Student: The binder covers a surface of dihydroneopterin aldolase made of a helix face and its neighbouring loops, where hydrophobic side chains lie among charged ones.

The target is: MQSLLSHPSLMDCRRLFLRDYEVWINIGVHDFEKKGEQRVLINVDLYIPLAVSTPKDDELDEVVDYDFIRRTIGLRVKQGHIHLQETLCDDILALMLAHPRVRAARVSTEKPDVYPDCDAVGCEVFGIAEPK

The starting minibinder, our first template, is: GKKIDYDKLSNKEINLIILIMVIAIFAKSEETGIDMGEDDLEYAKGEAKEILEEAEEFLEENKDSENYEEFKEYVEFGEELYELLEEKLEENQ

Tutor: Every structure and outcome here is computed, so each verdict reflects a prediction rather than an experiment.

Student: The first mutant has I14D, I25A and F26I. Binder I14 rests on target H99, P100 and R101, I25 grazes target Q79, and F26 lies against target L75, K78 and Q79. Which direction does binding move?

Tutor: Sharply downward in the prediction, with no reliable placement of the binder. Putting a charge where I14 packs is a plausible cause, though the mutations aren't separated.

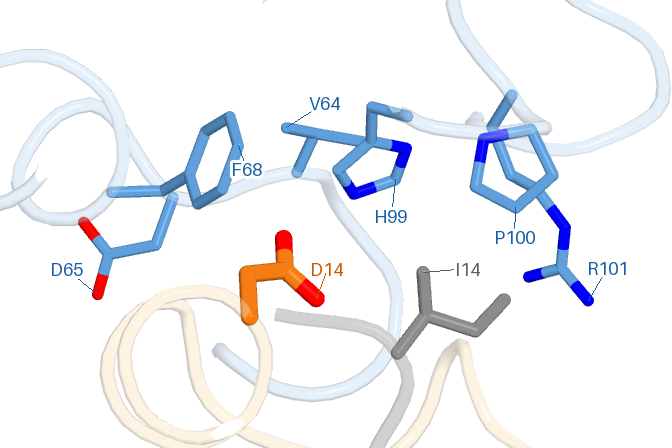
I14D overlaid on the template's pose near target H99, P100 and R101, with the old side chain gray, the new one orange and target residues blue. Dashes in these pictures mark polar contacts in a single prediction; the text goes by what most predictions agree on, which may be fewer bonds.

Student: Next come N11L, K12N and E54D. Binder N11 hydrogen-bonds to target R101 and the backbone of V52 and E62, K12 touches target D61, and E54 forms a salt bridge with target R71. How does recognition change?

Tutor: Predicted recognition worsens greatly, leaving the pose uncertain. Leucine's side chain cannot make asparagine's hydrogen bonds, and the shorter aspartate may fall short of R71.

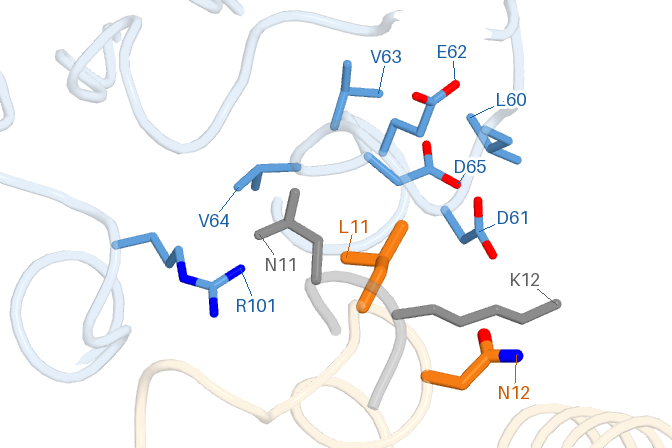
N11L and K12N overlaid on the template's pose near target D61, E62 and R101.

Student: Does binding survive K12F, I18H and E47D intact? Binder K12 meets target D61, I18 meets target F68, and E47 pairs with target R71 while touching L75.

Tutor: No, it is predicted to weaken severely, and no dependable complex emerges. Polar histidine may suit F68 poorly, and shortening E47 may strain its salt bridge.

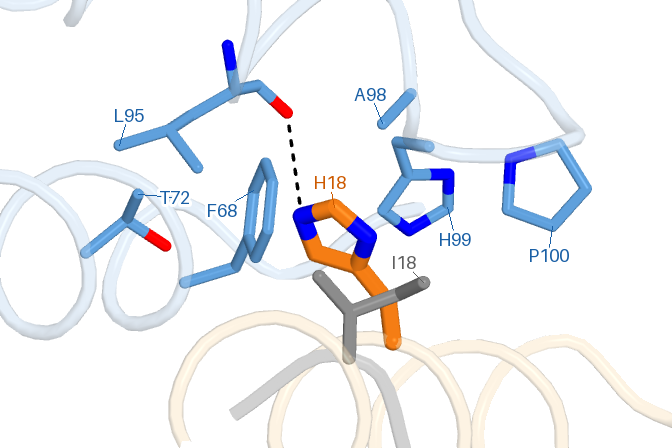
I18H beside target F68, H99 and P100.

Student: Which way does binding go with K3N, I18V and D40A? Binder K3 has no lasting contact, I18 sits on target F68, and D40 on target K78.

Tutor: Upward, as modelled, and this becomes the template. V18 touches target F68, H99 and P100, while binder V22 gains target L95 and I14 loses H99. A smaller hydrophobic residue may seat better, but the credit belongs to the set.

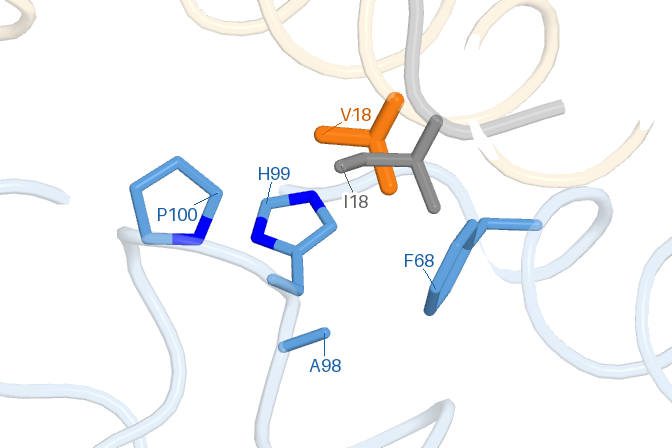
I18V beside target F68, H99 and P100.

Student: Binder K12 leans on target D61. How does K12R alone alter recognition?

Tutor: Computed recognition is essentially unchanged, so the template keeps lysine. Arginine offers the same charge and also touches D61.

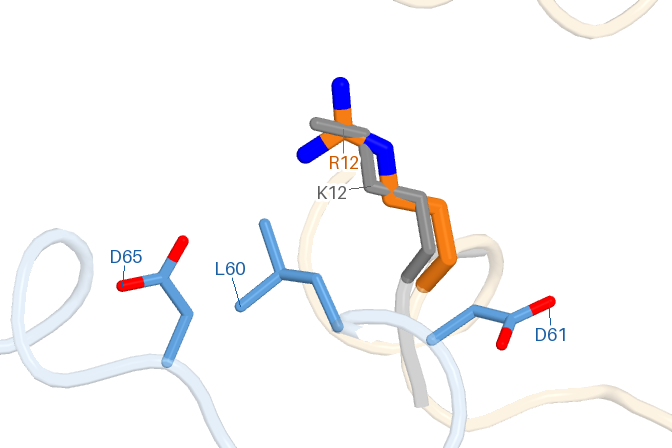
K12R beside target L60, D61 and D65.

Student: Does binding withstand K12I, F26Y and E54A? Binder K12 contacts target D61, F26 now touches target L75, R76 and Q79, and E54 pairs with target R71.

Tutor: No, predicted binding falls steeply, without a trustworthy pose. Alanine cannot keep the salt bridge, though losing lysine's charge or adding tyrosine's hydroxyl could also matter.

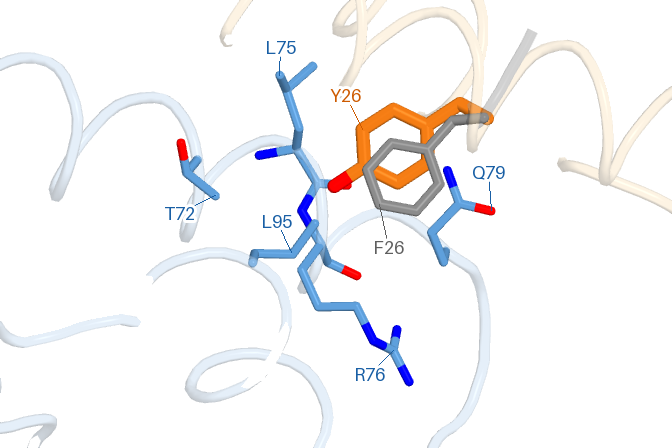
F26Y beside target L75, R76 and Q79.

Student: Binder I23 rests against target L75. Where does I23V take binding?

Tutor: Nowhere; the prediction stays about flat, and isoleucine remains. Valine still reaches L75, which apparently suffices, although binder V22 loses target L95.

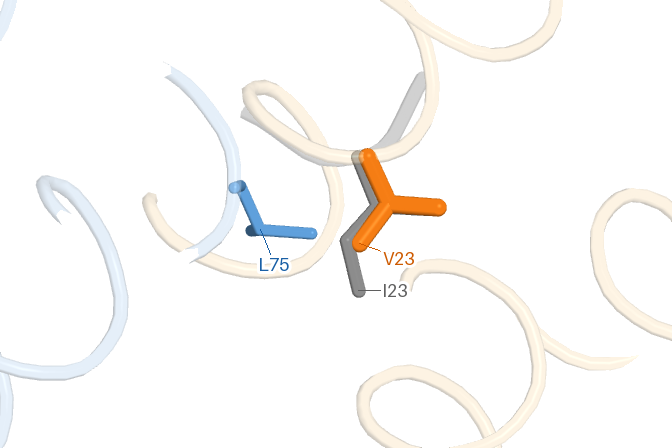
I23V beside target L75.

Student: Binder E91, in the third helix, has no regular partner on the target. What does E91A do to recognition?

Tutor: Modelled recognition improves, and the mutation is carried forward. Alanine has no such partner either, so the contacts don't explain the gain.

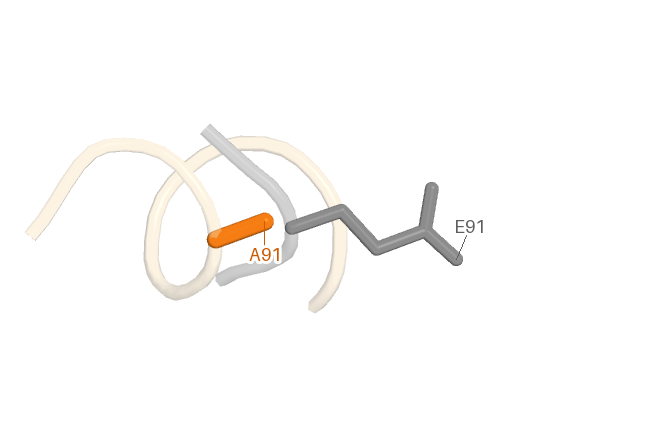
E91A, with no target residue close enough to draw.

Student: Does binding hold up under L9V, L19I and E54R? Binder L9's backbone hydrogen-bonds to target R101, L19 lies on target F68 and R71, and E54 pairs with that same arginine.

Tutor: No, it is predicted to weaken. V9 and I19 keep those contacts, but R54 sets a positive charge near R71, making repulsion the likeliest cause.

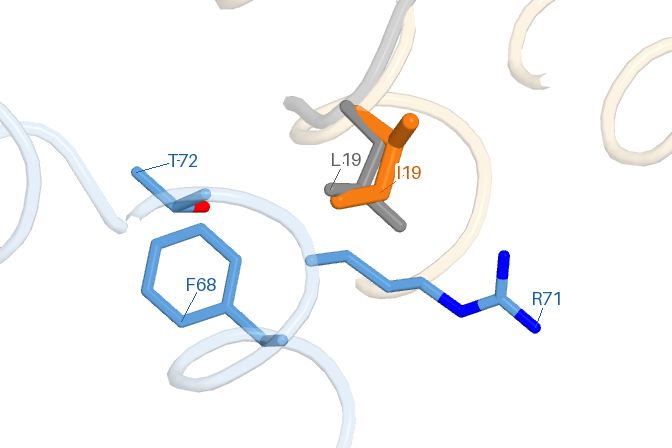
L19I beside target F68, R71 and T72.

Student: Binder V22 touches target L75 and L95, while F26 touches both, plus target R76 and Q79. Which direction does binding move with V22Q and F26I?

Tutor: Upward in the prediction, giving a new template. Q22 hydrogen-bonds to target T72 and nestles against it and L95, while I26 keeps L75 and Q79. Binder N11 also gains a backbone hydrogen bond with target D61. Giving threonine's hydroxyl a partner may help, though F26I could contribute.

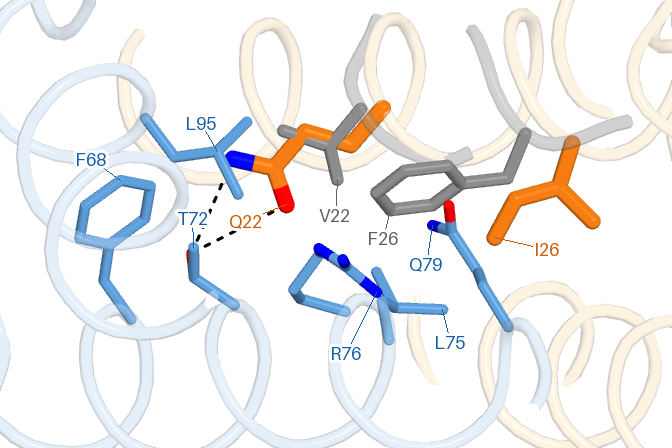
V22Q and F26I beside target T72, L75, Q79 and L95.

Student: With binder Q22 bonded to target T72, how does Q22N affect recognition?

Tutor: Predicted recognition worsens, so glutamine stays. Asparagine only brushes target T72, L75 and L95. It carries the same amide on a chain one carbon shorter, which suggests that reach matters.

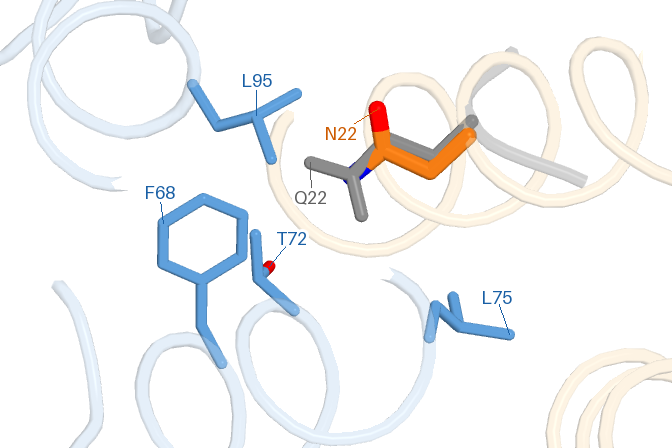
Q22N beside target T72, L75 and L95.

Student: Binder K28, D39 and Y74 all lack stable target contacts. Does binding survive K28F, D39E and Y74M?

Tutor: Yes, and it is predicted to improve, so all three join the template. Only E39 engages the target, lying against K78 in a salt bridge, though also near the like-charged E37. Its extra length probably permits the pairing, but that needn't be the source of the gain.

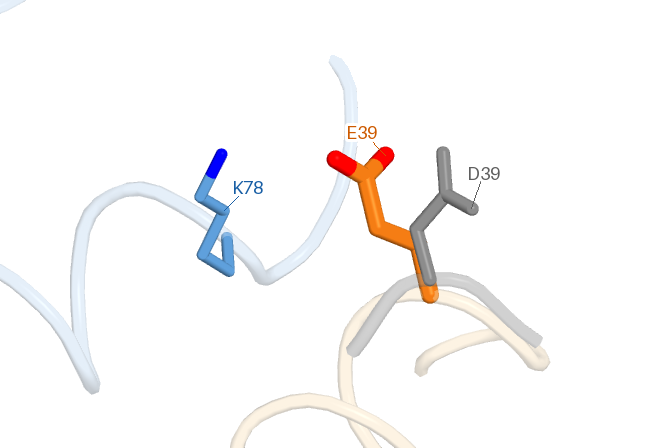
D39E beside target K78.

Student: Which way do L9F, S10Y and E50A send binding? Binder L9 bonds through its backbone to target R101, S10 skims target D61, and E50 now pairs with target R71.

Tutor: Far downward, as computed, with no reliable pose. Losing an acid beside R71 or crowding the target loop with tyrosine could be responsible.

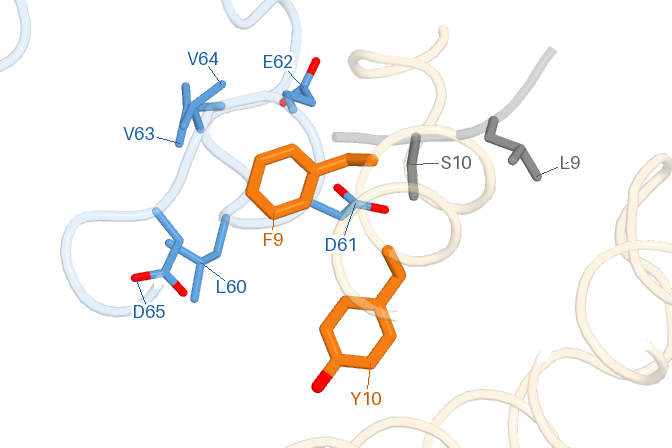
S10Y and L9F overlaid on the template's pose near target D61, E62 and V63.

Student: Binder V18 sits against target F68 and H99, while M21 has no consistent contact. How do V18E and M21Q alter recognition?

Tutor: Modelled recognition becomes much worse. E18 keeps both neighbours and hydrogen-bonds to H99, and Q21 bonds to target A98's backbone. But the binder shifts: despite fresh contacts, its Y6 and L9 lose their backbone bonds to target R101, and N11 loses its bond to target V52. A charge beside F68 may force that rearrangement.

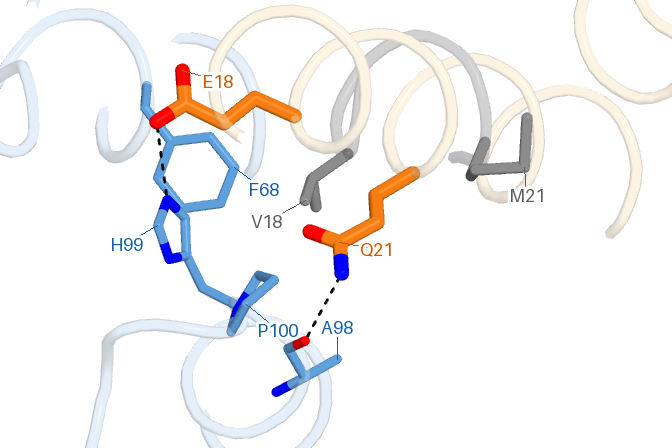
V18E and M21Q beside target F68, A98 and H99.

Student: Does binding come through L9F, E39D and L89I intact? Binder L9 bonds to target R101, E39 pairs with target K78, and L89 has no lasting contact.

Tutor: Yes, about intact in the prediction, and the template stays. F9 keeps the backbone bond, which points to S10Y or E50A in the earlier L9F mutant. D39 scarcely reaches K78, so that salt bridge seems dispensable.

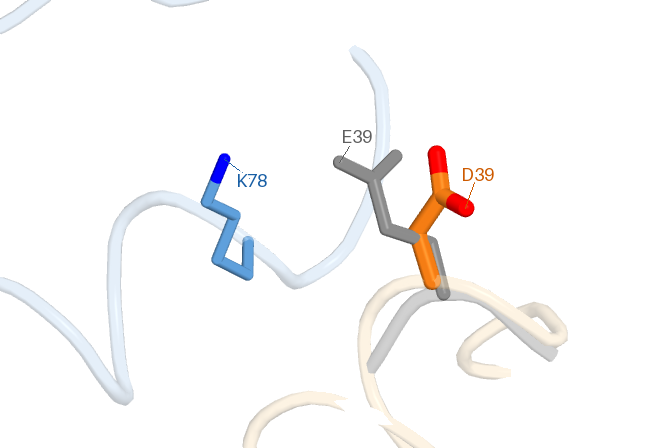
E39D beside target K78.

Student: Binder I14 lies against target H99, P100 and R101, and L16 just grazes target R71. Where does binding go with I14R and L16Q?

Tutor: Steeply downward in the prediction, with no dependable placement. As with I14D, a charge replaces a hydrophobic contact, and target R101 may repel this one, though L16Q could share the blame.

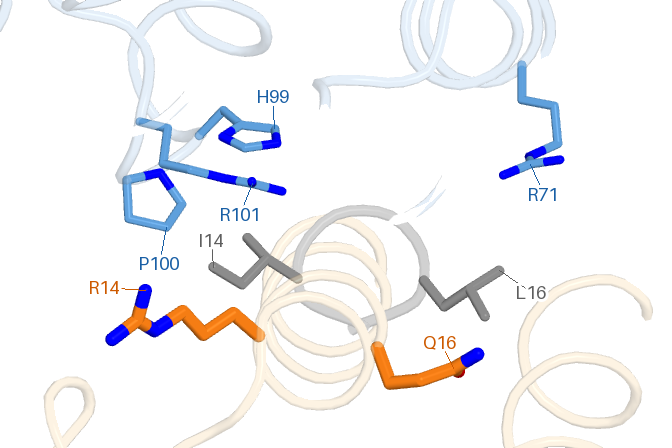
I14R and L16Q beside target R71, H99, P100 and R101.

Student: Which design comes out best overall?

Tutor: The template carrying K3N, I18V, V22Q, F26I, K28F, D39E, D40A, Y74M and E91A. Its interface is confidently modelled, and it is predicted to bind far better than the start.

Its sequence is: GKNIDYDKLSNKEINLIVLIMQIAIIAFSEETGIDMGEEALEYAKGEAKEILEEAEEFLEENKDSENYEEFKEMVEFGEELYELLEEKLEANQ

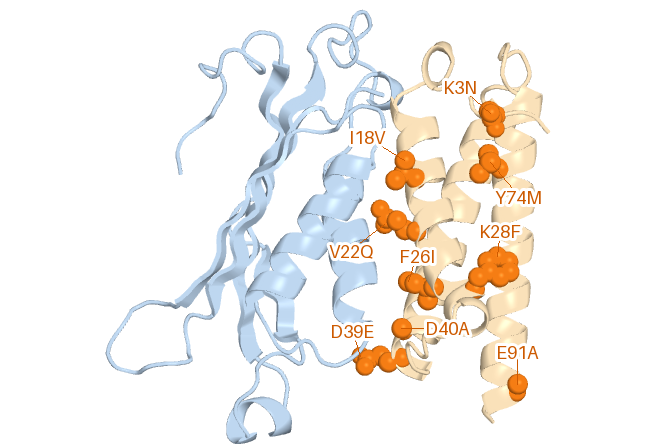
The whole final complex, with the target pale blue, the binder pale orange and side chains that differ from the start as orange spheres.

Student: So what does this target want from a binder?

Tutor: The predictions favor a hydrophobic stripe along the binder's first helix: I14 against target H99, P100 and R101, V18 and L19 against target F68, and I23 and I26 against target L75. Amides accompany it, with N11 bonding to the target's backbone and R101, N15 to target H99, and Q22 reaching target T72. On the second helix, Y43 covers target G74, L75 and K78, while E47, E50 and E54 surround target R71.

They disfavor shortening binder Q22. On the less direct evidence of combined mutations, they also disfavor charges at binder positions 14 and 18, a hydrophobic replacement for N11, and shortening, removing or reversing the acids that face target R71.